# A minibinder across the strands and loops of a DUF3256 protein

The surface covered by this binder runs from the face of a few β-strands, across a loop where acidic residues flank a methionine, to a short helical stretch bearing a tyrosine and a glutamate. It belongs to a DUF3256 family protein from Bacteroidales, and the sequence used may represent one domain of that protein. Every structure described here, and every gain, loss or lack of change, was estimated by computation rather than measured.

Target sequence: MRKLIYIITFSILSISMASAQNIIEVINTMPNTIITNLDAAQKDLLISNPDDTTGITISLDRYGELKRLAMTADFIAIKTSDAGSTQIKLLPLINDSKIICVVKTVYDSQKKVSDSQMQFYTTKWMPIPGTDLFPKVTKEWFIKPDVDRNSQDFINAYAAIDMDPVMITLSSSDYNLSAQFMIKGYLSDEEYKKVQPYLIEEPKIFLWDRISYKSTDPK

Starting binder, 64 residues: MKYTKSELEKYIYKIAEELQEAIKNGGPPSPEDTFDVIKKFFPDADDKEVRYVLYYLFRFLLQN

Folding the sequences together gives this model.
Amino acid sequence: MRKLIYIITFSILSISMASAQNIIEVINTMPNTIITNLDAAQKDLLISNPDDTTGITISLDRYGELKRLAMTADFIAIKTSDAGSTQIKLLPLINDSKIICVVKTVYDSQKKVSDSQMQFYTTKWMPIPGTDLFPKVTKEWFIKPDVDRNSQDFINAYAAIDMDPVMITLSSSDYNLSAQFMIKGYLSDEEYKKVQPYLIEEPKIFLWDRISYKSTDPK
Amino acid sequence: MKYTKSELEKYIYKIAEELQEAIKNGGPPSPEDTFDVIKKFFPDADDKEVRYVLYYLFRFLLQN
């Protein structure tokens, strides 16, 4: 009787303190600061037909269109403009509560120029500082470990990298992400040839461990 | 480079104002639309200078 009462009380308390547990609840409570010009009827269309993989288009009337690119129980990817996308993922914590990860990406038509911004929120859409959840990605993550840092060629190449453009892709099927260094599209072909020998060109993979994103690099 | 980084960054706010209409859906404007506006402020900028402004402008717009 006490265990049953405790389970019922805990379930009622969990519902009273209920945070979004699936992507449908995430979208239903999403403020306009995340995706502007989206009303309740348009949100209903965005989350409709969850098994449809054909890319549902949502009219924003005079504000253009959204295209749903993917949706799962804990993930949605949306093309928000001709040059922009938004990815939203629920990430589990140790205690089975969740947080919201939002990645906004800009890209040109050839997808050579791209950059991403990542933000974290509680399931009530309160901002969380990301500094302890995802390591700051800089050019250092993409420099080969065995370069001669004292060579003049490296010093010049390193100085030519004065931007940290990174495209972040969230996995729809697990809690991983990839970070791809996008510097190539920001340099001339001539400059890139001088920088390229020192770069790790593969995407860097991070695993979510219920505390934070951790690099998968062997060391 | 035709401009200093300080000169390139000086007009980010004004460029963002000019792009306001392109930010209808809460996403950043296309690089193509942004490029034309950047060249209006920096007509002599080379491709790297334009891409530097584009990088800084997108980070400003994505954060705000």
């Amino acid at each position: 009787m006490r265990k049953l009462i405790y389970i019922i009380t805990f379930s009622i308390l969990s519902i009273s303190m209920a945070s979004a547990q699936n992507i449908i609840e995430v979208i239903n409570t999403m403020p306009n600061t995340i995706i502007t010009n989206l009303d309740a009827a348009q949100k209903d269309l965005l989350i409709s037909n969850p098994d449809d993989t054909t890319g549902i288009t949502i009219s924003l009337d005079r504000y253009g269109e959204l295209k749903r690119l993917a949706m799962t129980a804990d993930f949605i990817a949306i093309k928000t403009s001709d040059a922009g996308s938004t990815q939203i993922k629920l990430l589990p914590l140790i205690n089975d509560s969740k947080i919201i990860c939002v990645v906004k990406t800009v890209y040109d038509s050839q997808k050579k120029v791209s950059d991403s911004q990542m933000q974290f929120y509680t399931t009530k859409w309160m901002p969380i500082p990301g500094t302890d959840l995802f390591p700051k990605v800089t050019k250092e993550w993409f420099i080969k470990p065995d370069v001669d840092r004292n060579s003049q060629d490296f010093i010049n190449a390193y100085a030519a990298i004065d931007m940290d453009p990174v495209m972040i892709t969230l996995s729809s099927s697990d809690y991983n992400l990839s970070a791809q260094f996008m510097i190539k599209g920001y340099l001339s072909d001539e400059e890139y040839k001088k920088v390229q020998p020192y770069l790790i060109e593969e995407p860097k993979i991070f695993l979510w461990d219920r505390i934070s994103y951790k690099s998968t690099d062997p060391k | 480079m035709k401009y200093t980084k300080s000169e390139l960054e000086k007009y980010i706010y004004k460029i963002a104002e000019e792009l306001q209409e392109a930010i209808k859906n809460g996403g950043p404007p296309s690089p193509e639309d942004t490029f034309d506006v950047i060249k209006k402020f920096f007509p002599d900028a080379d491709d790297k200078e334009v891409r530097y402004v584009l990088y800084y402008l997108f980070r400003f717009l994505l954060q705000n």

The starting binder made most of its contacts through its third helix. Along that helix, Lys48 and Arg51 faced the target's helical stretch, Tyr52 and Tyr55 met the loop around target Met163, and Phe58, Arg59, Leu62 and Gln63 reached the strands. From the first helix, Lys5 formed a salt bridge with target Asp162, and from the second, Pro31 rested on target Tyr107 and Asp108.

A script chose the mutations. Each mutant was built on the best design so far, the current lead, and compared with it.

## 1. R51V + Y55K

Binder Arg51 lay against target Gly185 and Tyr186 and hydrogen-bonded to the Gly185 backbone. Binder Tyr55 nestled among target Met163, Asp164, Pro165 and Tyr186, with a hydrogen bond to the Asp164 backbone.

Predicted binding was sharply reduced, and the mutant could not be placed reliably on the target. Valine is probably too short to reach the backbone as arginine did, and lysine lacks tyrosine's flat ring, but either change could have been responsible.

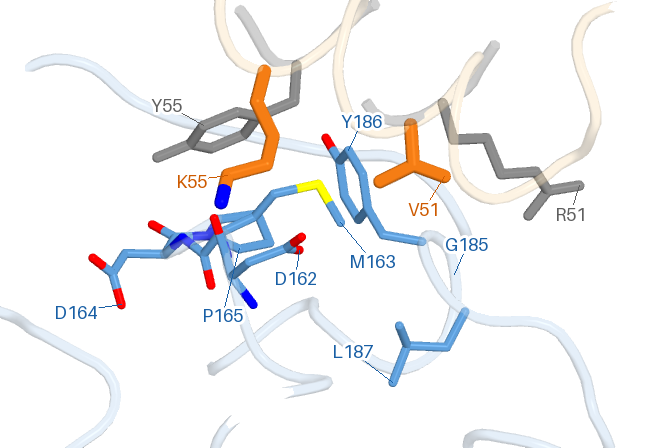
R51V + Y55K, with the mutant laid onto the earlier pose near target Asp164, Gly185 and Tyr186; old side chains are gray, new ones orange and target residues blue. Dashes in these pictures mark polar contacts in a single prediction; the description keeps to bonds found in a majority of the models.

## 2. K48E

Binder Lys48 leaned on target Glu191 and formed a salt bridge with it.

The calculation disfavored the charge reversal and gave no dependable pose. The likely reason is electrostatic: a glutamate here would give up the salt bridge and bring negative charge toward target Glu191 and nearby Asp162.

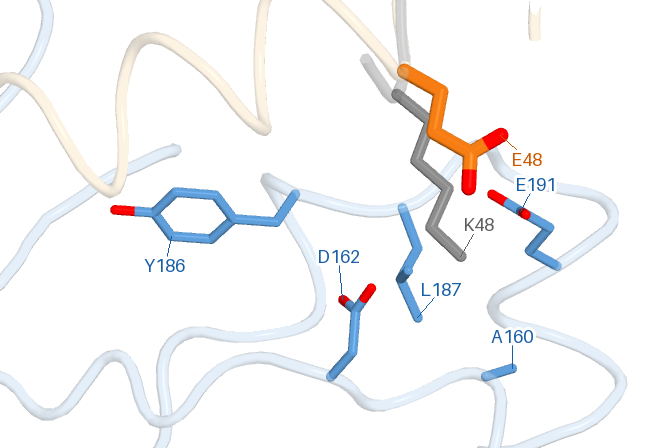
K48E, shown with target Asp162, Leu187 and Glu191.

## 3. K24S + Y55W

Binder Lys24, in the first helix, only grazed target Arg62 and Tyr63, whereas Tyr55 was well engaged with the Met163 loop and Tyr186.

This pair was strongly disfavored, and its position on the target was uncertain. Tryptophan remains aromatic, but it is bulkier and has no hydroxyl, so it may not suit the tyrosine's niche. That seems a likelier cause than losing a marginal lysine contact, although the two were not separated.

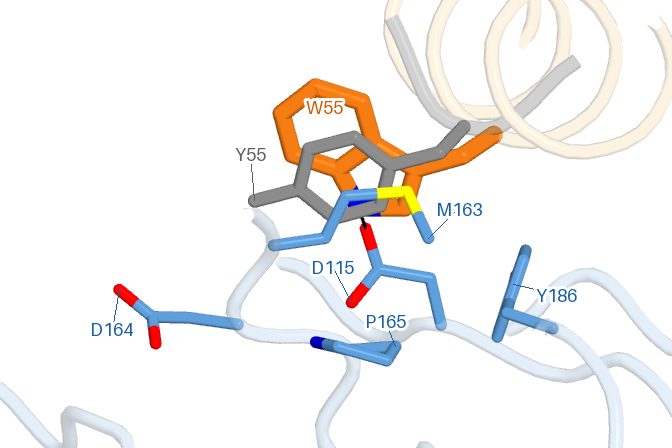
Y55W, shown with target Met163, Asp164, Pro165 and Tyr186.

## 4. R51K + F58H + N64Q

Binder Arg51 held the backbone of target Gly185 and lay along Tyr186, while binder Phe58 sat on target Val106. Asn64, the binder's last residue, had no lasting contact.

Predicted binding improved, and the triple mutant became the current lead. Lys51 kept the arginine's contacts, hydrogen bond included, His58 still sat on Val106, and Gln64 remained free. Elsewhere, binder Lys48 gained a salt bridge to target Asp162 while losing its close packing against Glu191. Binder Asn25 and Pro31 picked up target Tyr63 and Val113, respectively. These small adjustments may account for the gain, which cannot be assigned to any one mutation.

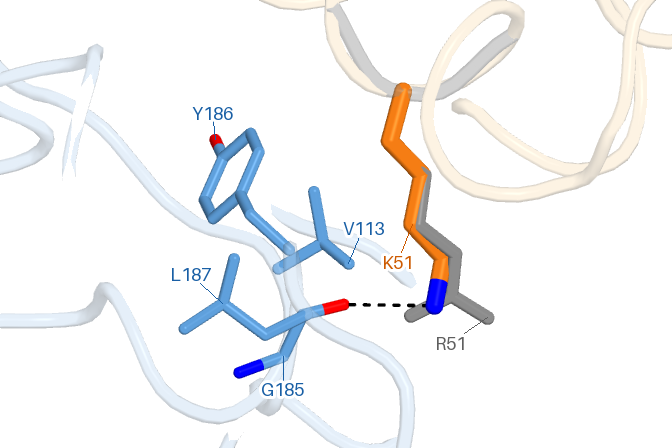
R51K, shown with target Val113, Gly185 and Tyr186.

## 5. K24R + Y55N

In the current lead, the backbone of binder Lys24 hydrogen-bonded to target Thr36 and Asn37. Binder Tyr55 retained its earlier contacts and also touched target Asp115.

Predicted binding fell steeply, with no trustworthy pose. Asparagine can form hydrogen bonds but is probably too small to replace the ring. Lysine, tryptophan and asparagine at position 55 had each now accompanied a large loss. Each came with a second mutation, but the pattern suggested a need for tyrosine's particular shape and reach.

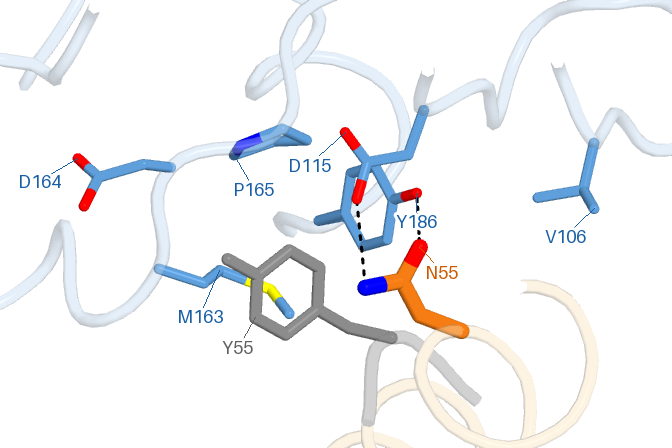
Y55N, shown with target Asp115, Met163, Asp164, Pro165 and Tyr186.

## 6. L62F

Near the end of the third helix, binder Leu62 rested against the strand residues Lys104 and Gln117 of the target.

The larger side chain was heavily disfavored by the calculation. Phe62 kept those contacts and extended to target Met118 and Gln119, but the whole binder shifted. Binder Lys51 and His58 gained target Val113 and Ser116, respectively, while Asn25 left target Tyr63 and Pro31 left target Tyr107 and Asp108. The ring apparently could not be accommodated without moving the binder, so its extra contacts came at a cost.

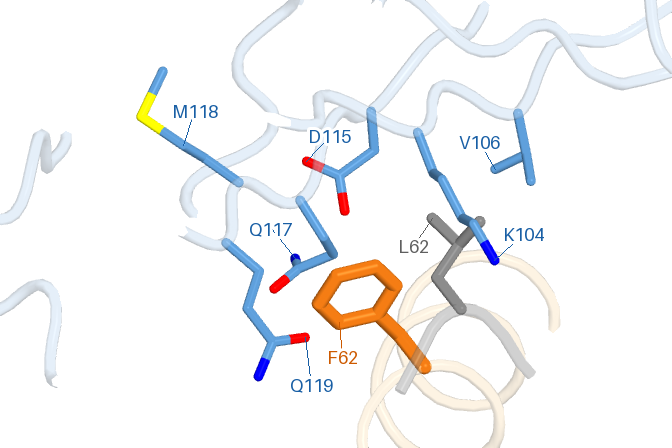
L62F, shown with target Lys104, Gln117, Met118 and Gln119.

## 7. Q63A

Binder Gln63 made only glancing contact with target Gln117 in the current lead.

The calculation favored alanine, and this mutant took over as the current lead. Ala63 just brushed target Gln117 and Gln119, and binder Pro31 lost its contact with target Val113. These contacts do not explain the improvement. Alanine may have steadied the end of the helix, or removed a flexible side chain that contributed little.

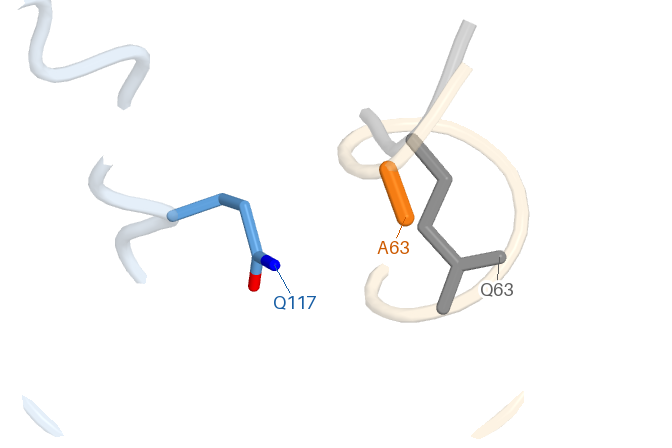
Q63A, shown with target Gln117.

## 8. P28T

Binder Pro28, in the loop between the first two helices, lay against target Val106.

With threonine there, predicted binding was reduced. Thr28 left Val106 and only skimmed target Ser81. Nearby, binder Pro31 traded target Tyr107 for Ala83, and binder Gly26 lost a backbone hydrogen bond to target Thr36. Proline's rigidity had probably helped to position this loop, an effect that seemed to outweigh the relief of moving binder Glu32 away from the similarly charged target Asp108.

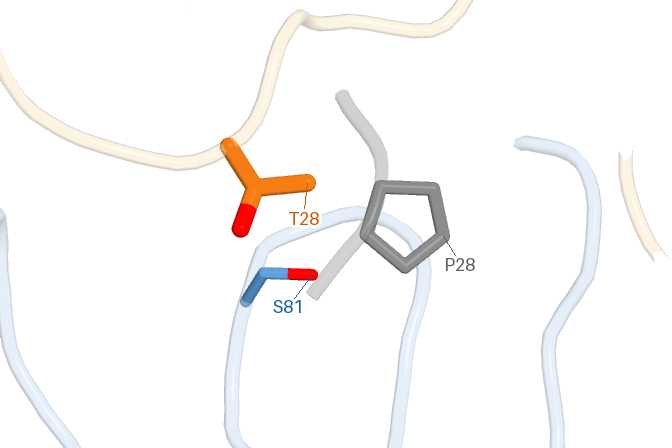
P28T, with the old binder laid onto the new pose, shown with target Ser81.

## 9. K48P + A63I

Binder Lys48 now formed salt bridges with target Asp162 and Glu191 and lay against Met163 and Leu187. Binder Ala63 lightly touched target Gln117 and Gln119.

The combination was disfavored. Pro48 met only target Ser188, and Ile63 had no persistent partner. Binder Lys5 also lost its packing against target Asp162, and binder Glu32 lost its hydrogen bonds to target Ser109. Removing the positive charge between the acidic residues is the most plausible cause, though the isoleucine may have contributed.

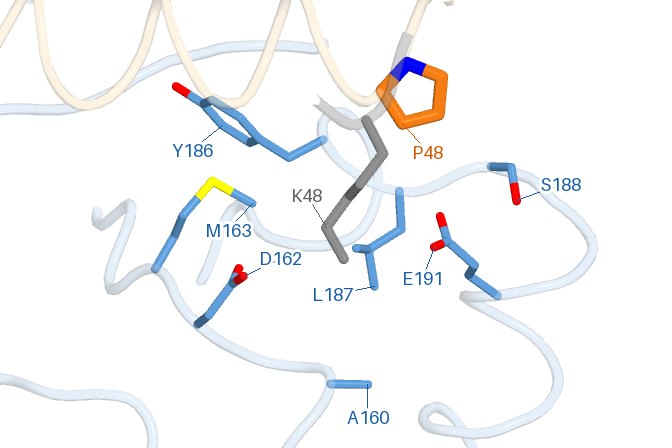
K48P, shown with target Asp162, Leu187, Ser188 and Glu191.

## 10. Y52T

The ring of binder Tyr52 covered target Asp162 and Met163.

Shortening it to threonine reduced predicted binding. Thr52 scarcely reached Met163, and a new hydrogen bond from binder Lys5 to the Asp162 backbone did not compensate. Methionine sits well against aromatic rings, and the small, branched threonine probably left too much of it uncovered.

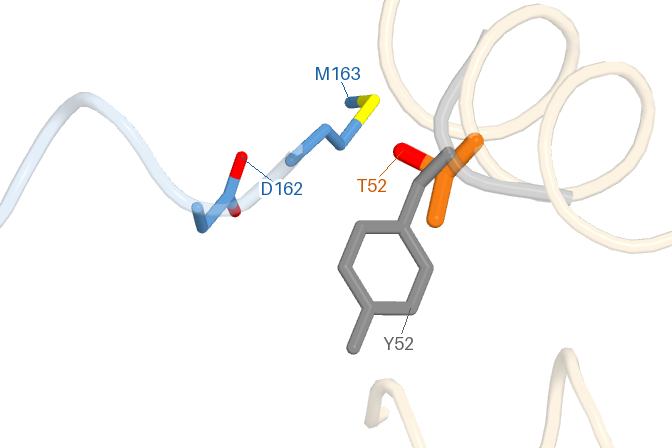
Y52T, shown with target Asp162 and Met163.

## 11. K48R + L61I

Binder Lys48 spanned target Asp162 and Glu191, alongside Met163 and Leu187. Binder Leu61, also in the third helix, made no consistent contact with the target.

These mutations were favored by the calculation, and both were carried forward in the current lead. Arg48 preserved the salt bridges and lay against Leu187 and Glu191, while Ile61 stayed out of the interface. Binder Pro31 came away from target Tyr107 and Asp108, and binder Glu32 was no longer close to the negative charge of Asp108. Arginine's broad guanidinium group may suit the paired carboxylates, but its effect was not isolated from that of L61I.

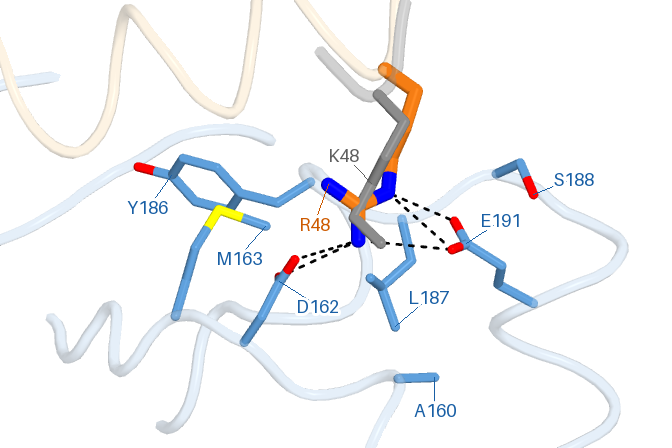
K48R, shown with target Asp162, Leu187 and Glu191.

## 12. A63S

By this stage, binder Ala63 had no sustained contact with the target.

Predicted binding was essentially unchanged, so alanine was retained. Ser63 made only a faint contact with target Gln117, consistent with a peripheral position where either small side chain will do.

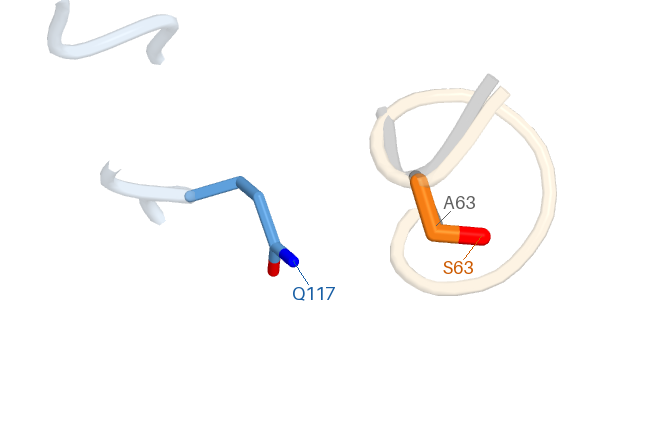
A63S, shown with target Gln117.

## 13. I15M

Binder Ile15 belonged to the first helix and did not engage the target.

The calculation was indifferent to this mutation, and the current lead stood. Met15 likewise had no target partner, and the binder presumably tolerated one hydrophobic side chain in place of another.

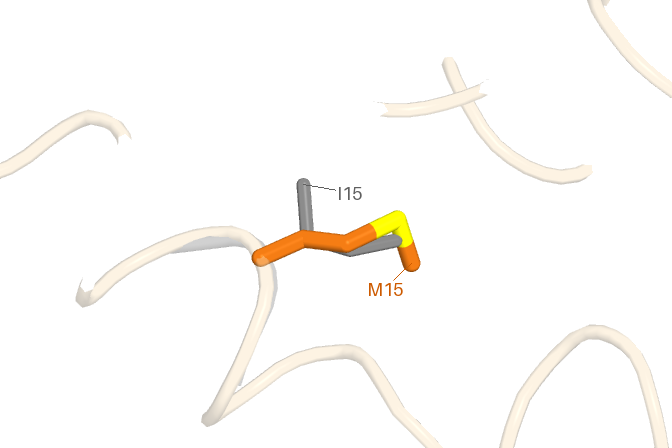
I15M, with no target residue close enough to be drawn.

## 14. G27L + R48A

Binder Gly27, in the loop after the first helix, had no regular target contact. Binder Arg48 paired with target Asp162 and Glu191 and rested on Leu187.

Together, the mutations reduced predicted binding. Leu27 found target Tyr63, but Ala48 lost the salt bridges and only grazed target Tyr186 and Glu191. Binder Tyr52 also slipped off target Asp162, and scattered new contacts from binder Asn25, Pro31 and His58 did not make up the difference. The results with glutamate and proline at position 48 point to the missing positive charge, though G27L was not tested alone.

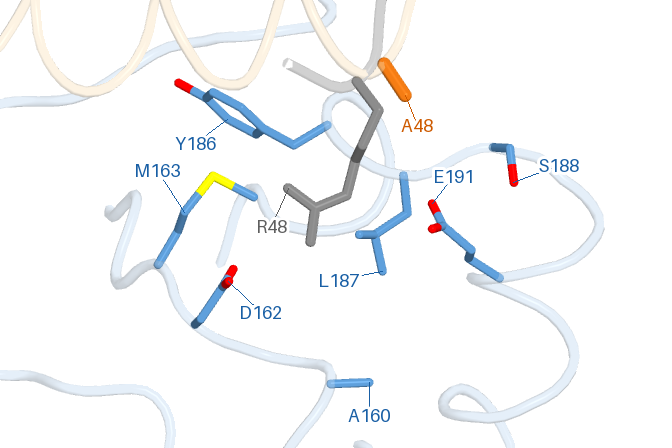
R48A, shown with target Asp162, Tyr186 and Glu191.

## 15. G27I

Here binder Gly27, still clear of the target, was the only residue changed.

Predicted binding stayed about level, and glycine was kept. Ile27 found no stable partner, although binder Leu62 gained a contact with target Ser116. The loop's tolerance of a bulky residue supports, without proving, the view that R48A caused the preceding loss.

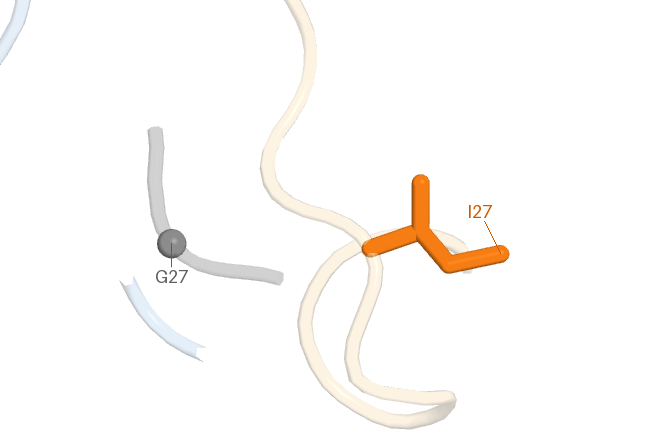
G27I, with the old binder laid onto the new pose and no target residue close enough to be drawn.

## 16. L54P

Binder Leu54, in the middle of the third helix, was only just in contact with target Val113.

Proline was strongly disfavored, and no convincing pose emerged. So slight a contact is unlikely to explain the loss. Proline cannot donate a backbone hydrogen bond, and it probably distorted the main binding helix immediately before binder Tyr55.

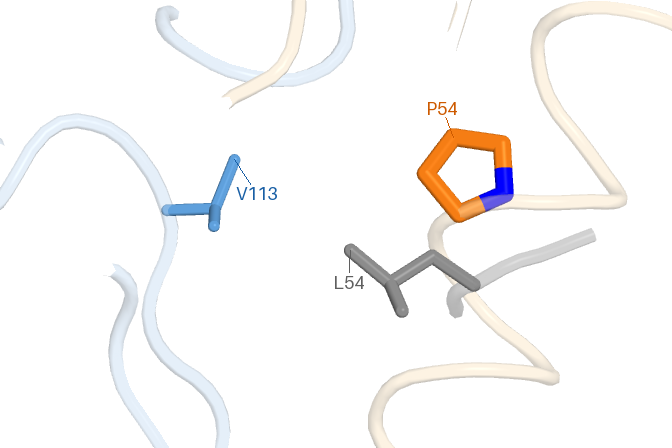
L54P, shown with target Val113.

## The resulting design

The best design overall was mutant 11, carrying K48R + R51K + F58H + L61I + Q63A + N64Q. Its predicted binding was greatly improved over the start, and its interface was modelled with confidence.

Final binder: MKYTKSELEKYIYKIAEELQEAIKNGGPPSPEDTFDVIKKFFPDADDREVKYVLYYLHRFILAQ

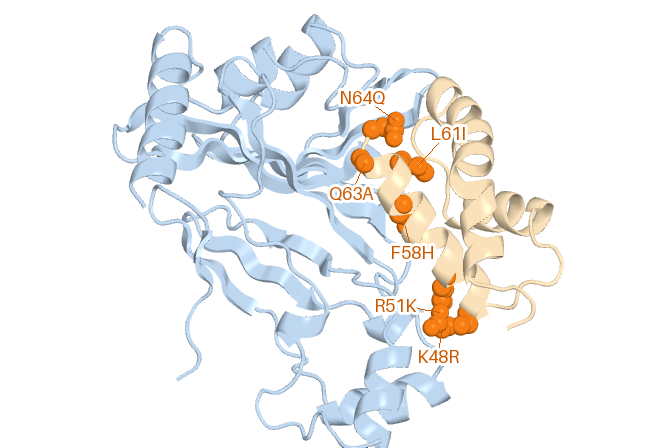
The final complex, with the target in pale blue, the binder in pale orange and the side chains that differ from the start as orange spheres.

## What this target wants from a binder

The predictions favor an unbroken helix running from the target's acidic patch to its strands. Binder position 48 should be long and positively charged, to pair with target Asp162 and Glu191; the best design had arginine there. Position 51 suits lysine or arginine, which can lie along target Tyr186 and reach the Gly185 backbone. Tyrosine is preferred at position 52, over target Met163, and appears especially important at position 55, where it fits among target Met163, Pro165 and Tyr186 and bonds to the Asp164 backbone.

Over the strands, the modelled interface accepts histidine or phenylalanine at binder position 58, against target Val106, and prefers leucine to phenylalanine at position 62. A small residue suffices at position 63, and proline was preferred to threonine at position 28 in the binder's loop. Binder Lys5 and Arg59 formed salt bridges with target Asp162 and Asp115, respectively, but were never varied, so their importance is untested.

The calculations argue against removing or reversing the charge at binder position 48, shrinking Tyr52, replacing Tyr55, enlarging Leu62 or putting proline in the middle of the binding helix.